# Editing a minibinder against a DUF2087 protein

The target was a DUF2087 domain-containing protein from Verrucomicrobiota.

Target sequence: MDETRIKRQMTREDQIRKEILFQLYAVRPIALSAGRIGRDAARERYDFTPVEVRREAEFLADEGLIARVDEPGTTGRLYRIHAAGVRHYERAISS

Starting binder sequence: ENVDVTVRDLNSRIYPLPSDEALLLFVRIGVENVLEEYAEEEDDSPVVSRIIRLTVDGVEYVVAAYAFRDEDGRLEVVVNILRLRR

The two are predicted to dock like this:
């Protein structure tokens, strides 16, 4: 089974979760908003909406792979990769 | 404008290692792109970021840069570099 076939079987939710983990891993230790994640994903031609990104980021946070970072006085929530998310992502890209 | 730049290798398992010339290119690209993003930023985000995929000699690398102002008002850029396996 090649990598192209595996990609074709991923759900949209799985694609969004992969993108969130990738971006948060790549910029660690800083936190990003769902909006910034979506804008950078759009540069790679993904059309993930901010609502979808926030929804999937909340799923990842509930699993403990990323952490919620709340800035006082803002309406936006930020996310930062958790140590468990780092280990998860590194297993996915190694070997 | 003077910009302080820090380079980090996020993945100690980068193989093959980029040449010094490729590394300098990655840093330049990261800095240029994130500073362009910083200049165009209309939000009040404390940090601006840009993530770029690059291929050199068939190997894909990721250049993830972020920019912010420190407490002295100096513009700081961090460039994180990692290799995507295959």
């Amino acid at each position: 089974m090649d990598e192209t076939r595996i990609k074709r079987q991923m759900t949209r939710e799985d694609q969004i979760r992969k993108e969130i983990l990738f971006q948060l891993y790549a910029v660690r230790p800083i936190a990003l908003s769902a909006g910034r994640i979506g804008r950078d994903a759009a540069r790679e031609r993904y059309d993930f909406t901010p609502v979808e990104v926030r929804r999937e980021a909340e799923f990842l946070a509930d699993e403990g792979l990323i952490a919620r970072v709340d800035e006082p006085g803002t309406t936006g929530r930020l996310y930062r990769i958790h140590a468990a998310g780092v280990r998860h992502y590194e297993r996915a890209i190694s070997s | 404008e003077n910009v302080d730049v820090t380079v980090r290798d996020l993945n100690s398992r980068i193989y093959p290692l980029p040449s010094d010339e490729a590394l300098l290119l990655f840093v330049r690209i990261g800095v240029e792109n994130v500073l362009e993003e910083y200049a165009e930023e209309e939000d009040d985000s404390p940090v601006v970021s840009r993530i770029i995929r690059l291929t050199v000699d068939g190997v894909e690398y990721v250049v993830a840069a972020y920019a912010f102002r420190d407490e002295d008002g100096r513009l700081e850029v961090v460039v994180n570099i990692l290799r995507l396996r295959r």

Every structure and binding outcome here was predicted by a model, and none was measured in an experiment.

## The binder's sheet and its flanking loops

Our first candidate changed the binder's V to K at position 47 and I to V at position 51. V47, in a loop, had rested against target I30. I51, on strand 2, had touched target F22, Q23, V27 and D40, with a backbone hydrogen bond to D40. Computed binding went down sharply. The model could not place this binder confidently, though both edits plausibly took away useful hydrophobic surface.

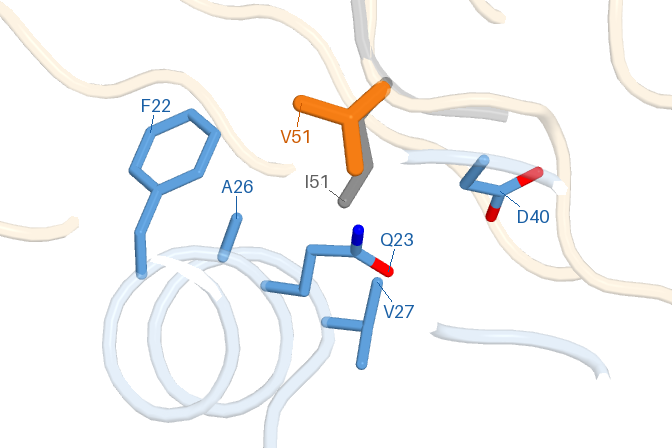
I to V at position 51, with the old side chain gray, the new one orange, and target F22, Q23, V27 and D40 blue. Dashes in these pictures mark polar contacts in a single prediction; a bond that most other predictions lack is treated as absent in the text.

Next came I to V at position 52, a strand 2 site with no consistent target contact, and R to P at position 85, a loop site that had grazed target I93. The pair was predicted to be beneficial and became the working design. P85 settled against target I93, and binder Y66 gained contact with target P29. Proline's compact ring may have suited isoleucine better than a charged chain did, but neither edit was tested alone.

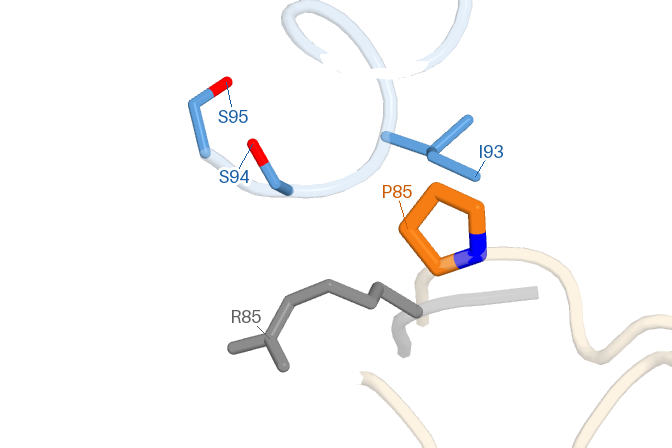
R to P at position 85, near target I93, S94 and S95.

Then we had R to L at position 8 and L to M at position 84. R8, on strand 1, had brushed target R28 and P29, while L84, on strand 4, had leaned on target F22. Computed binding went down. M84 reached target F22 and Y89, but L8 found no partner. Binder L10 shifted from target Y25 to R28, and contacts with target S94 and P29 disappeared, perhaps outweighing the gains.

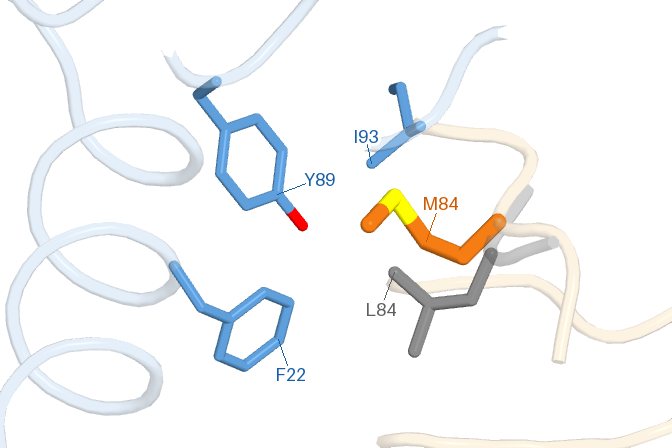
L to M at position 84, near target F22, Y89 and I93.

What about E to D at position 41 with N to E at position 80? Loop residue E41 had formed a salt bridge with target R36, and N80, on strand 4, had hydrogen-bonded to the target backbone at A26 and R28. This was predicted to be severely damaging, and no reliable complex emerged. Unlike asparagine, charged glutamate cannot donate a hydrogen bond to a backbone carbonyl, which offered one possible explanation.

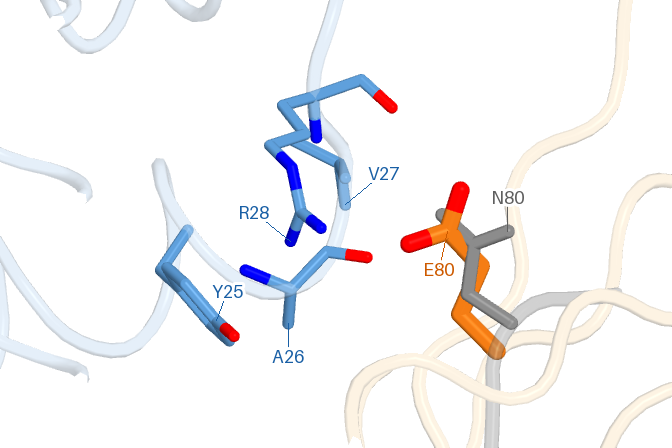
N to E at position 80, near target Y25 through R28.

A single edit followed, L to H at position 82 on strand 4, where leucine had touched target Y25 and A26. Computed binding went up, and H82 joined the working design. It kept those partners, added target F22 and Y89, and hydrogen-bonded to Y89. A ring with polar nitrogens probably suited this aromatic patch and its hydroxyl. Elsewhere, binder R8 gained a hydrogen bond to the backbone of target R28, while a contact with target S94 and a salt bridge to E44 were lost.

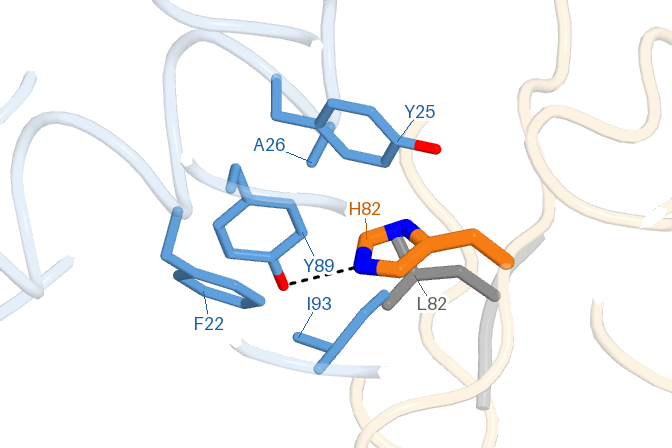
L to H at position 82, among target F22, Y25, A26 and Y89.

## Around target residues 22 to 28

Now consider I to V at position 14 with N to F at position 80. Loop residue I14 had lain against target E90, and N80 had bonded to the target backbone. The combination was predicted to be strongly deleterious. There was no dependable structure to inspect, but phenylalanine was probably too bulky here, and its ring could not replace the amide's hydrogen bonds.

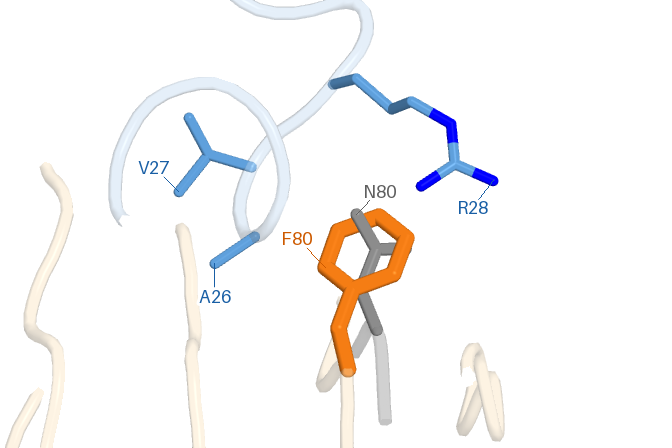
N to F at position 80, near target A26, V27 and R28.

The same I to V at position 14 was then paired with N to T at position 80, replacing the same contacting residues. Again computed binding went far down. T80 bonded to the backbone of target A26 but not R28, V14 lost target E90, and binder Y66 and H82 lost some packing. Threonine may have lacked asparagine's reach, although the shared valine edit could have hurt both candidates.

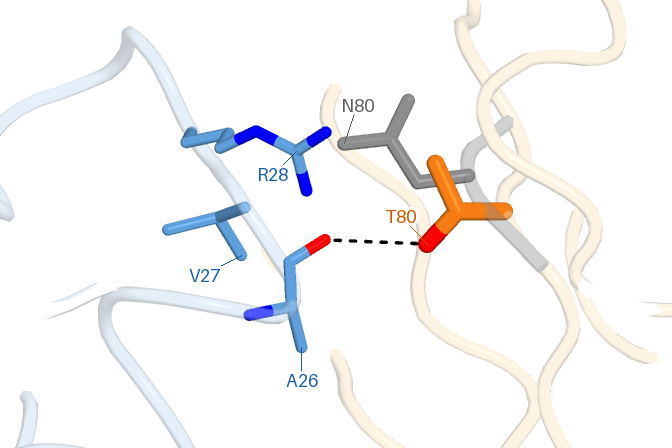
N to T at position 80, near target A26, V27 and R28.

I to V at position 51 returned on its own. The isoleucine had been nestled among target F22, Q23 and V27. Trimming it was predicted to be damaging. Valine kept target F22 and found A26, but gave up Q23 and V27, suggesting that isoleucine's extra carbon helped fill this space.

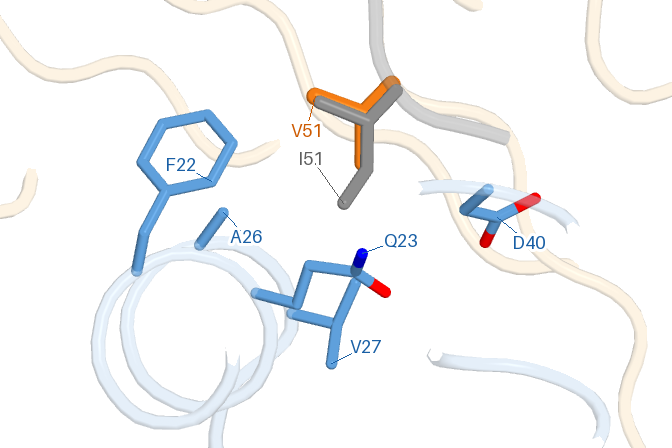
I to V at position 51, near target F22, Q23, A26 and V27.

Another candidate combined R to N at position 8 with L to I at position 10. R8 had bonded to the backbone of target R28, close to its positive charge. Loop residue L10 had touched target Y25 and A26, with a backbone hydrogen bond to Y25. Computed binding went down. N8 disengaged, I10 moved its backbone bond to target R28, and binder H82 lost packing against target F22 and Y89. Isoleucine's branch near the backbone may have shifted the loop.

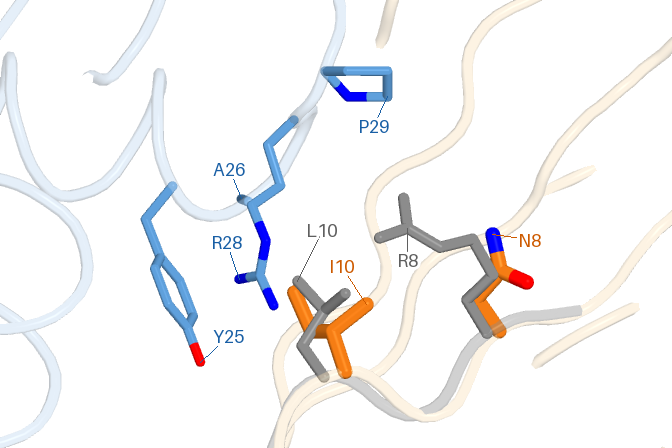
R to N at position 8 and L to I at position 10, near target Y25, A26 and R28.

Then came R to Q at position 8 with E to D at position 41, replacing the partners of target R28 and R36. These edits were predicted to be neutral, and the working design stayed as it was. Q8 made no lasting contact, and D41 only skimmed target R36. Both original interactions therefore looked dispensable, which cast more suspicion on positions 10 and 80 in the earlier pairs.

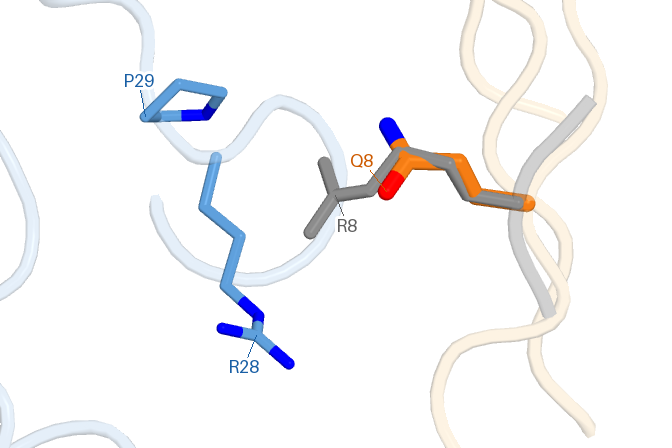
R to Q at position 8, near target R28 and P29.

Take next L to A at position 10 and I to T at position 14. The leucine had touched target Y25 and A26, and the isoleucine target E90. Computed binding went steeply down. A10 retained only its packing against target Y25, T14 lost contact, and binder Y66 and H82 again shed packing. The larger hydrophobic side chains may have helped seat the neighbouring sheet.

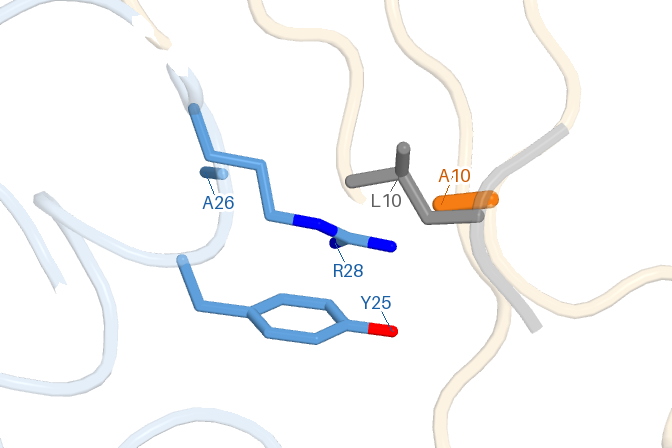
L to A at position 10, near target Y25, A26 and R28.

## The binder's helix, loops and sheet face

N to L at position 33 altered a helix residue with no regular target partner. It was predicted to be tolerated, without a gain, and was not carried forward. Leucine also stayed clear of the target, probably explaining why so little changed.

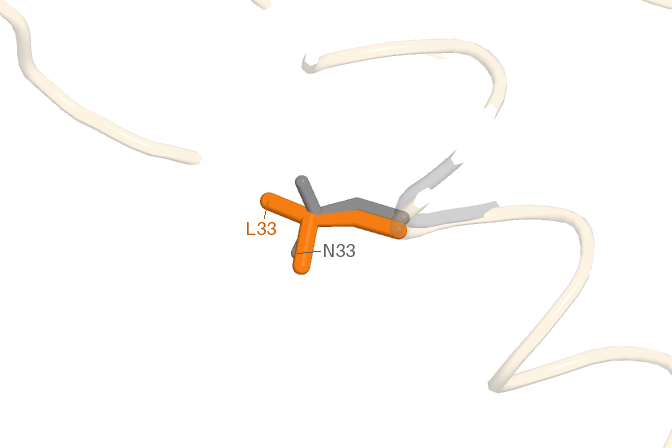
N to L at position 33, with no target residue near enough to draw.

L to I at position 10 came back alongside A to I at position 64. Both old residues had touched target A26, the alanine from strand 3, and L10 had also held target Y25. The pair was predicted to be highly deleterious, and the model found no convincing arrangement. Because the earlier candidate with I10 had suffered less, crowding at position 64 seemed a likely contributor.

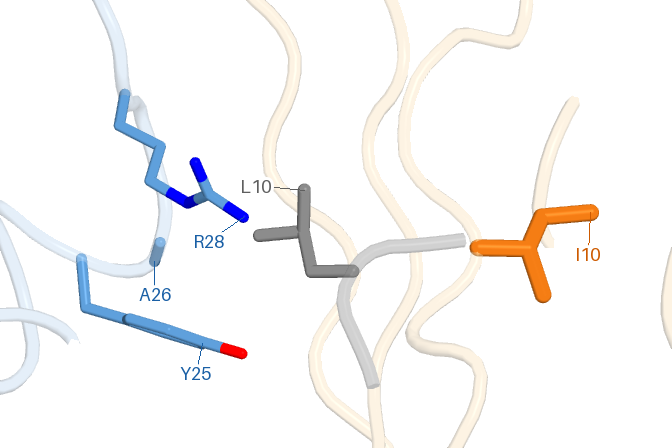
L to I at position 10, laid onto the working design's pose near target Y25, A26 and R28.

We moved to S to W at loop position 45 and V to D at position 48 on strand 2. Each old residue had lightly brushed target R36. Computed binding went down. W45 found no partner, whereas D48 touched target I30 and made a salt bridge and backbone hydrogen bond with R36. However, it also approached target D40, and binder P46 replaced V47 against target I30. Charge repulsion or the rearranged loop may have cost more than the new bonds supplied.

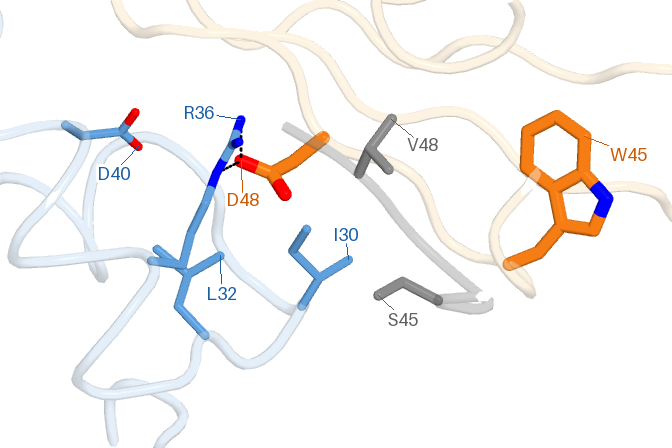
S to W at position 45 and V to D at position 48, near target I30, R36 and D40.

How about E to L at position 41 with L to I at position 84? E41 had paired with target R36, and L84 by now only grazed target Y89. Computed binding held level, and neither edit was kept. L41 made glancing contact with target R36, as did I84 with target F22 and Y89. Once more, that salt bridge appeared optional.

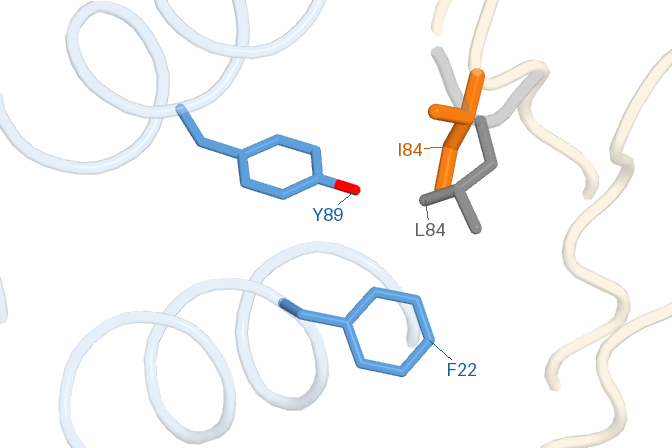
L to I at position 84, near target F22 and Y89.

The following candidate carried L to R at position 10 and R to Q at position 53. L10 had sat against target Y25 and A26. R53, on strand 2, had formed a salt bridge with target E19 and lain against F22 and E44. The edits were predicted to be very damaging. R10 bonded to the backbone of target R28 near its like charge, binder R8 lost its own bond there, and Q53 kept only a faint touch on target E44. Lost hydrophobic packing and lost charge pairing could both have mattered.

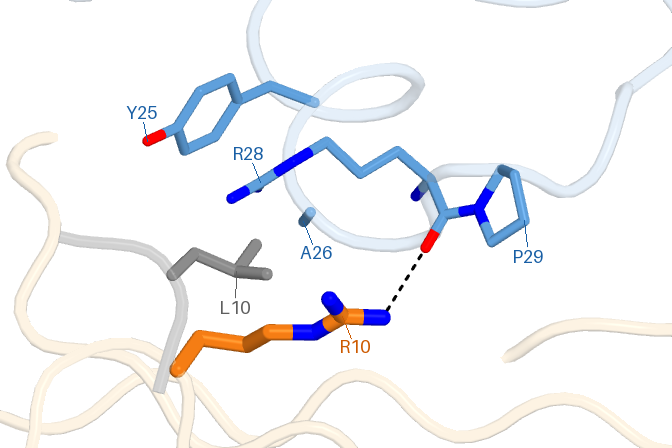
L to R at position 10, near target Y25, A26 and R28.

S to D at position 45 replaced the serine that had skimmed target R36. This was predicted to be neutral and was not retained. Aspartate did form a salt bridge with that arginine, but the attraction may only have repaid the cost of stripping water from the charges.

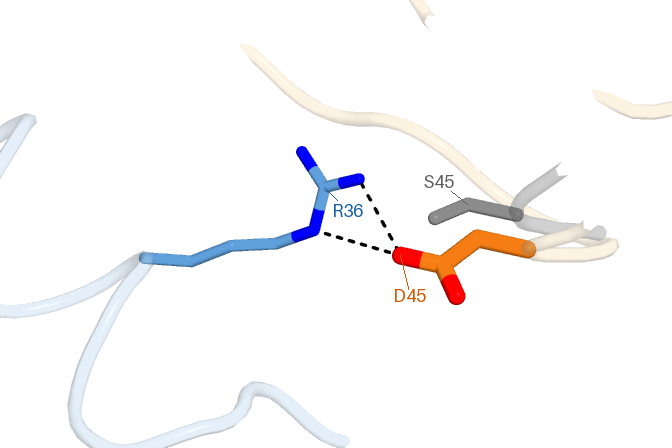
S to D at position 45, near target R36.

On strand 3, E to R at position 60 came with A to G at position 64. E60 had made no consistent contact, and A64 had rested on target A26. The pair was predicted to be advantageous and entered the working design. R60 stayed clear of the target, and G64 merely brushed target A26 and V27. Yet binder I51 gained target A26, binder I14 regained target S94, and binder R53 recovered its salt bridge to target E44. Removing a methyl group may have let the sheet settle closer, consistent with the earlier isoleucine result, though the charge reversal could also have helped.

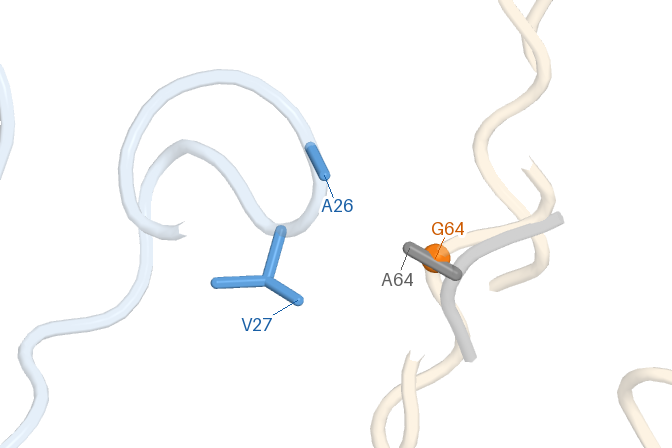
A to G at position 64, near target A26 and V27.

Then came two loop edits, R to H at position 13 and S to D at position 19. R13 had formed a salt bridge with target E90, while S19 had no steady partner. Computed binding stayed about the same, so the working design stood. H13 hydrogen-bonded to target E90, perhaps an adequate substitute, D19 remained unengaged, and binder L10 picked up contact with target R28.

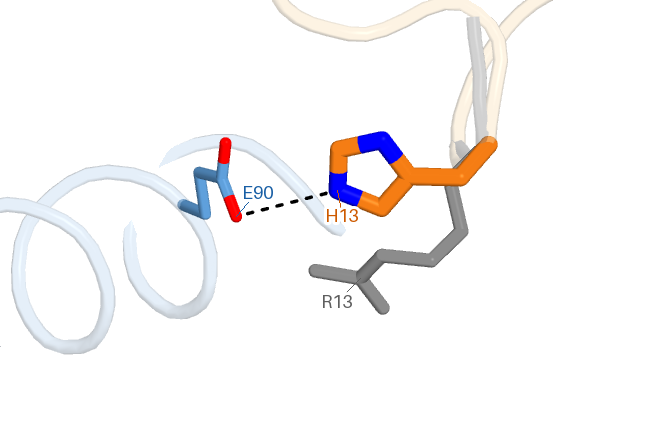
R to H at position 13, near target E90.

## The whole interface

The best design carried I to V at position 52, E to R at position 60, A to G at position 64, L to H at position 82 and R to P at position 85. Its computed binding was far above the start's, and its interface was modelled with confidence.

Final binder sequence: ENVDVTVRDLNSRIYPLPSDEALLLFVRIGVENVLEEYAEEEDDSPVVSRIVRLTVDGVRYVVGAYAFRDEDGRLEVVVNIHRLPR

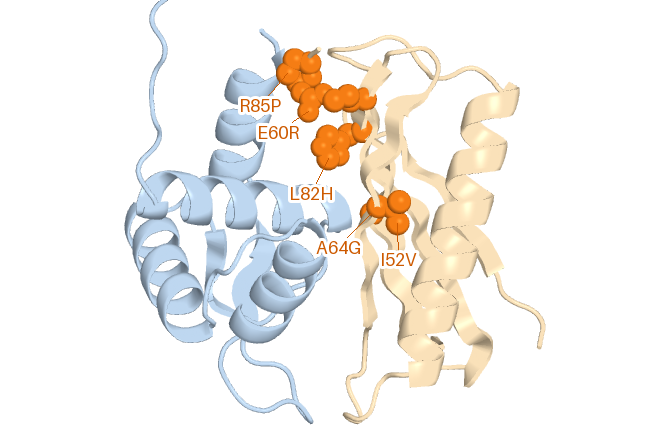
The final complex, with the target pale blue, the binder pale orange and side chains that differ from the start as orange spheres.

So what did this target want? The predictions favored close hydrophobic cover over target F22, Y25, A26 and V27, with binder leucine at 10 and isoleucine at 51. Binder V47, V62 and Y66 extended that surface, and binder I14 and P85 met target E90, I93 and S94. Among polar residues, they favored histidine at 82 for target Y89, and apparently asparagine at 80 for the target backbone and arginine at 53 for target E19 and E44. Position 64 seemed best kept very small.

They disfavored shortening binder I51 and, judging from paired edits, replacing binder L10 or N80, shrinking binder I14, adding bulk at 64, or putting lysine at 47 or aspartate at 48. Salt bridges to target R36 from positions 41 and 45 made little predicted difference, so a snug central fit appeared to matter more than extra charge pairs there.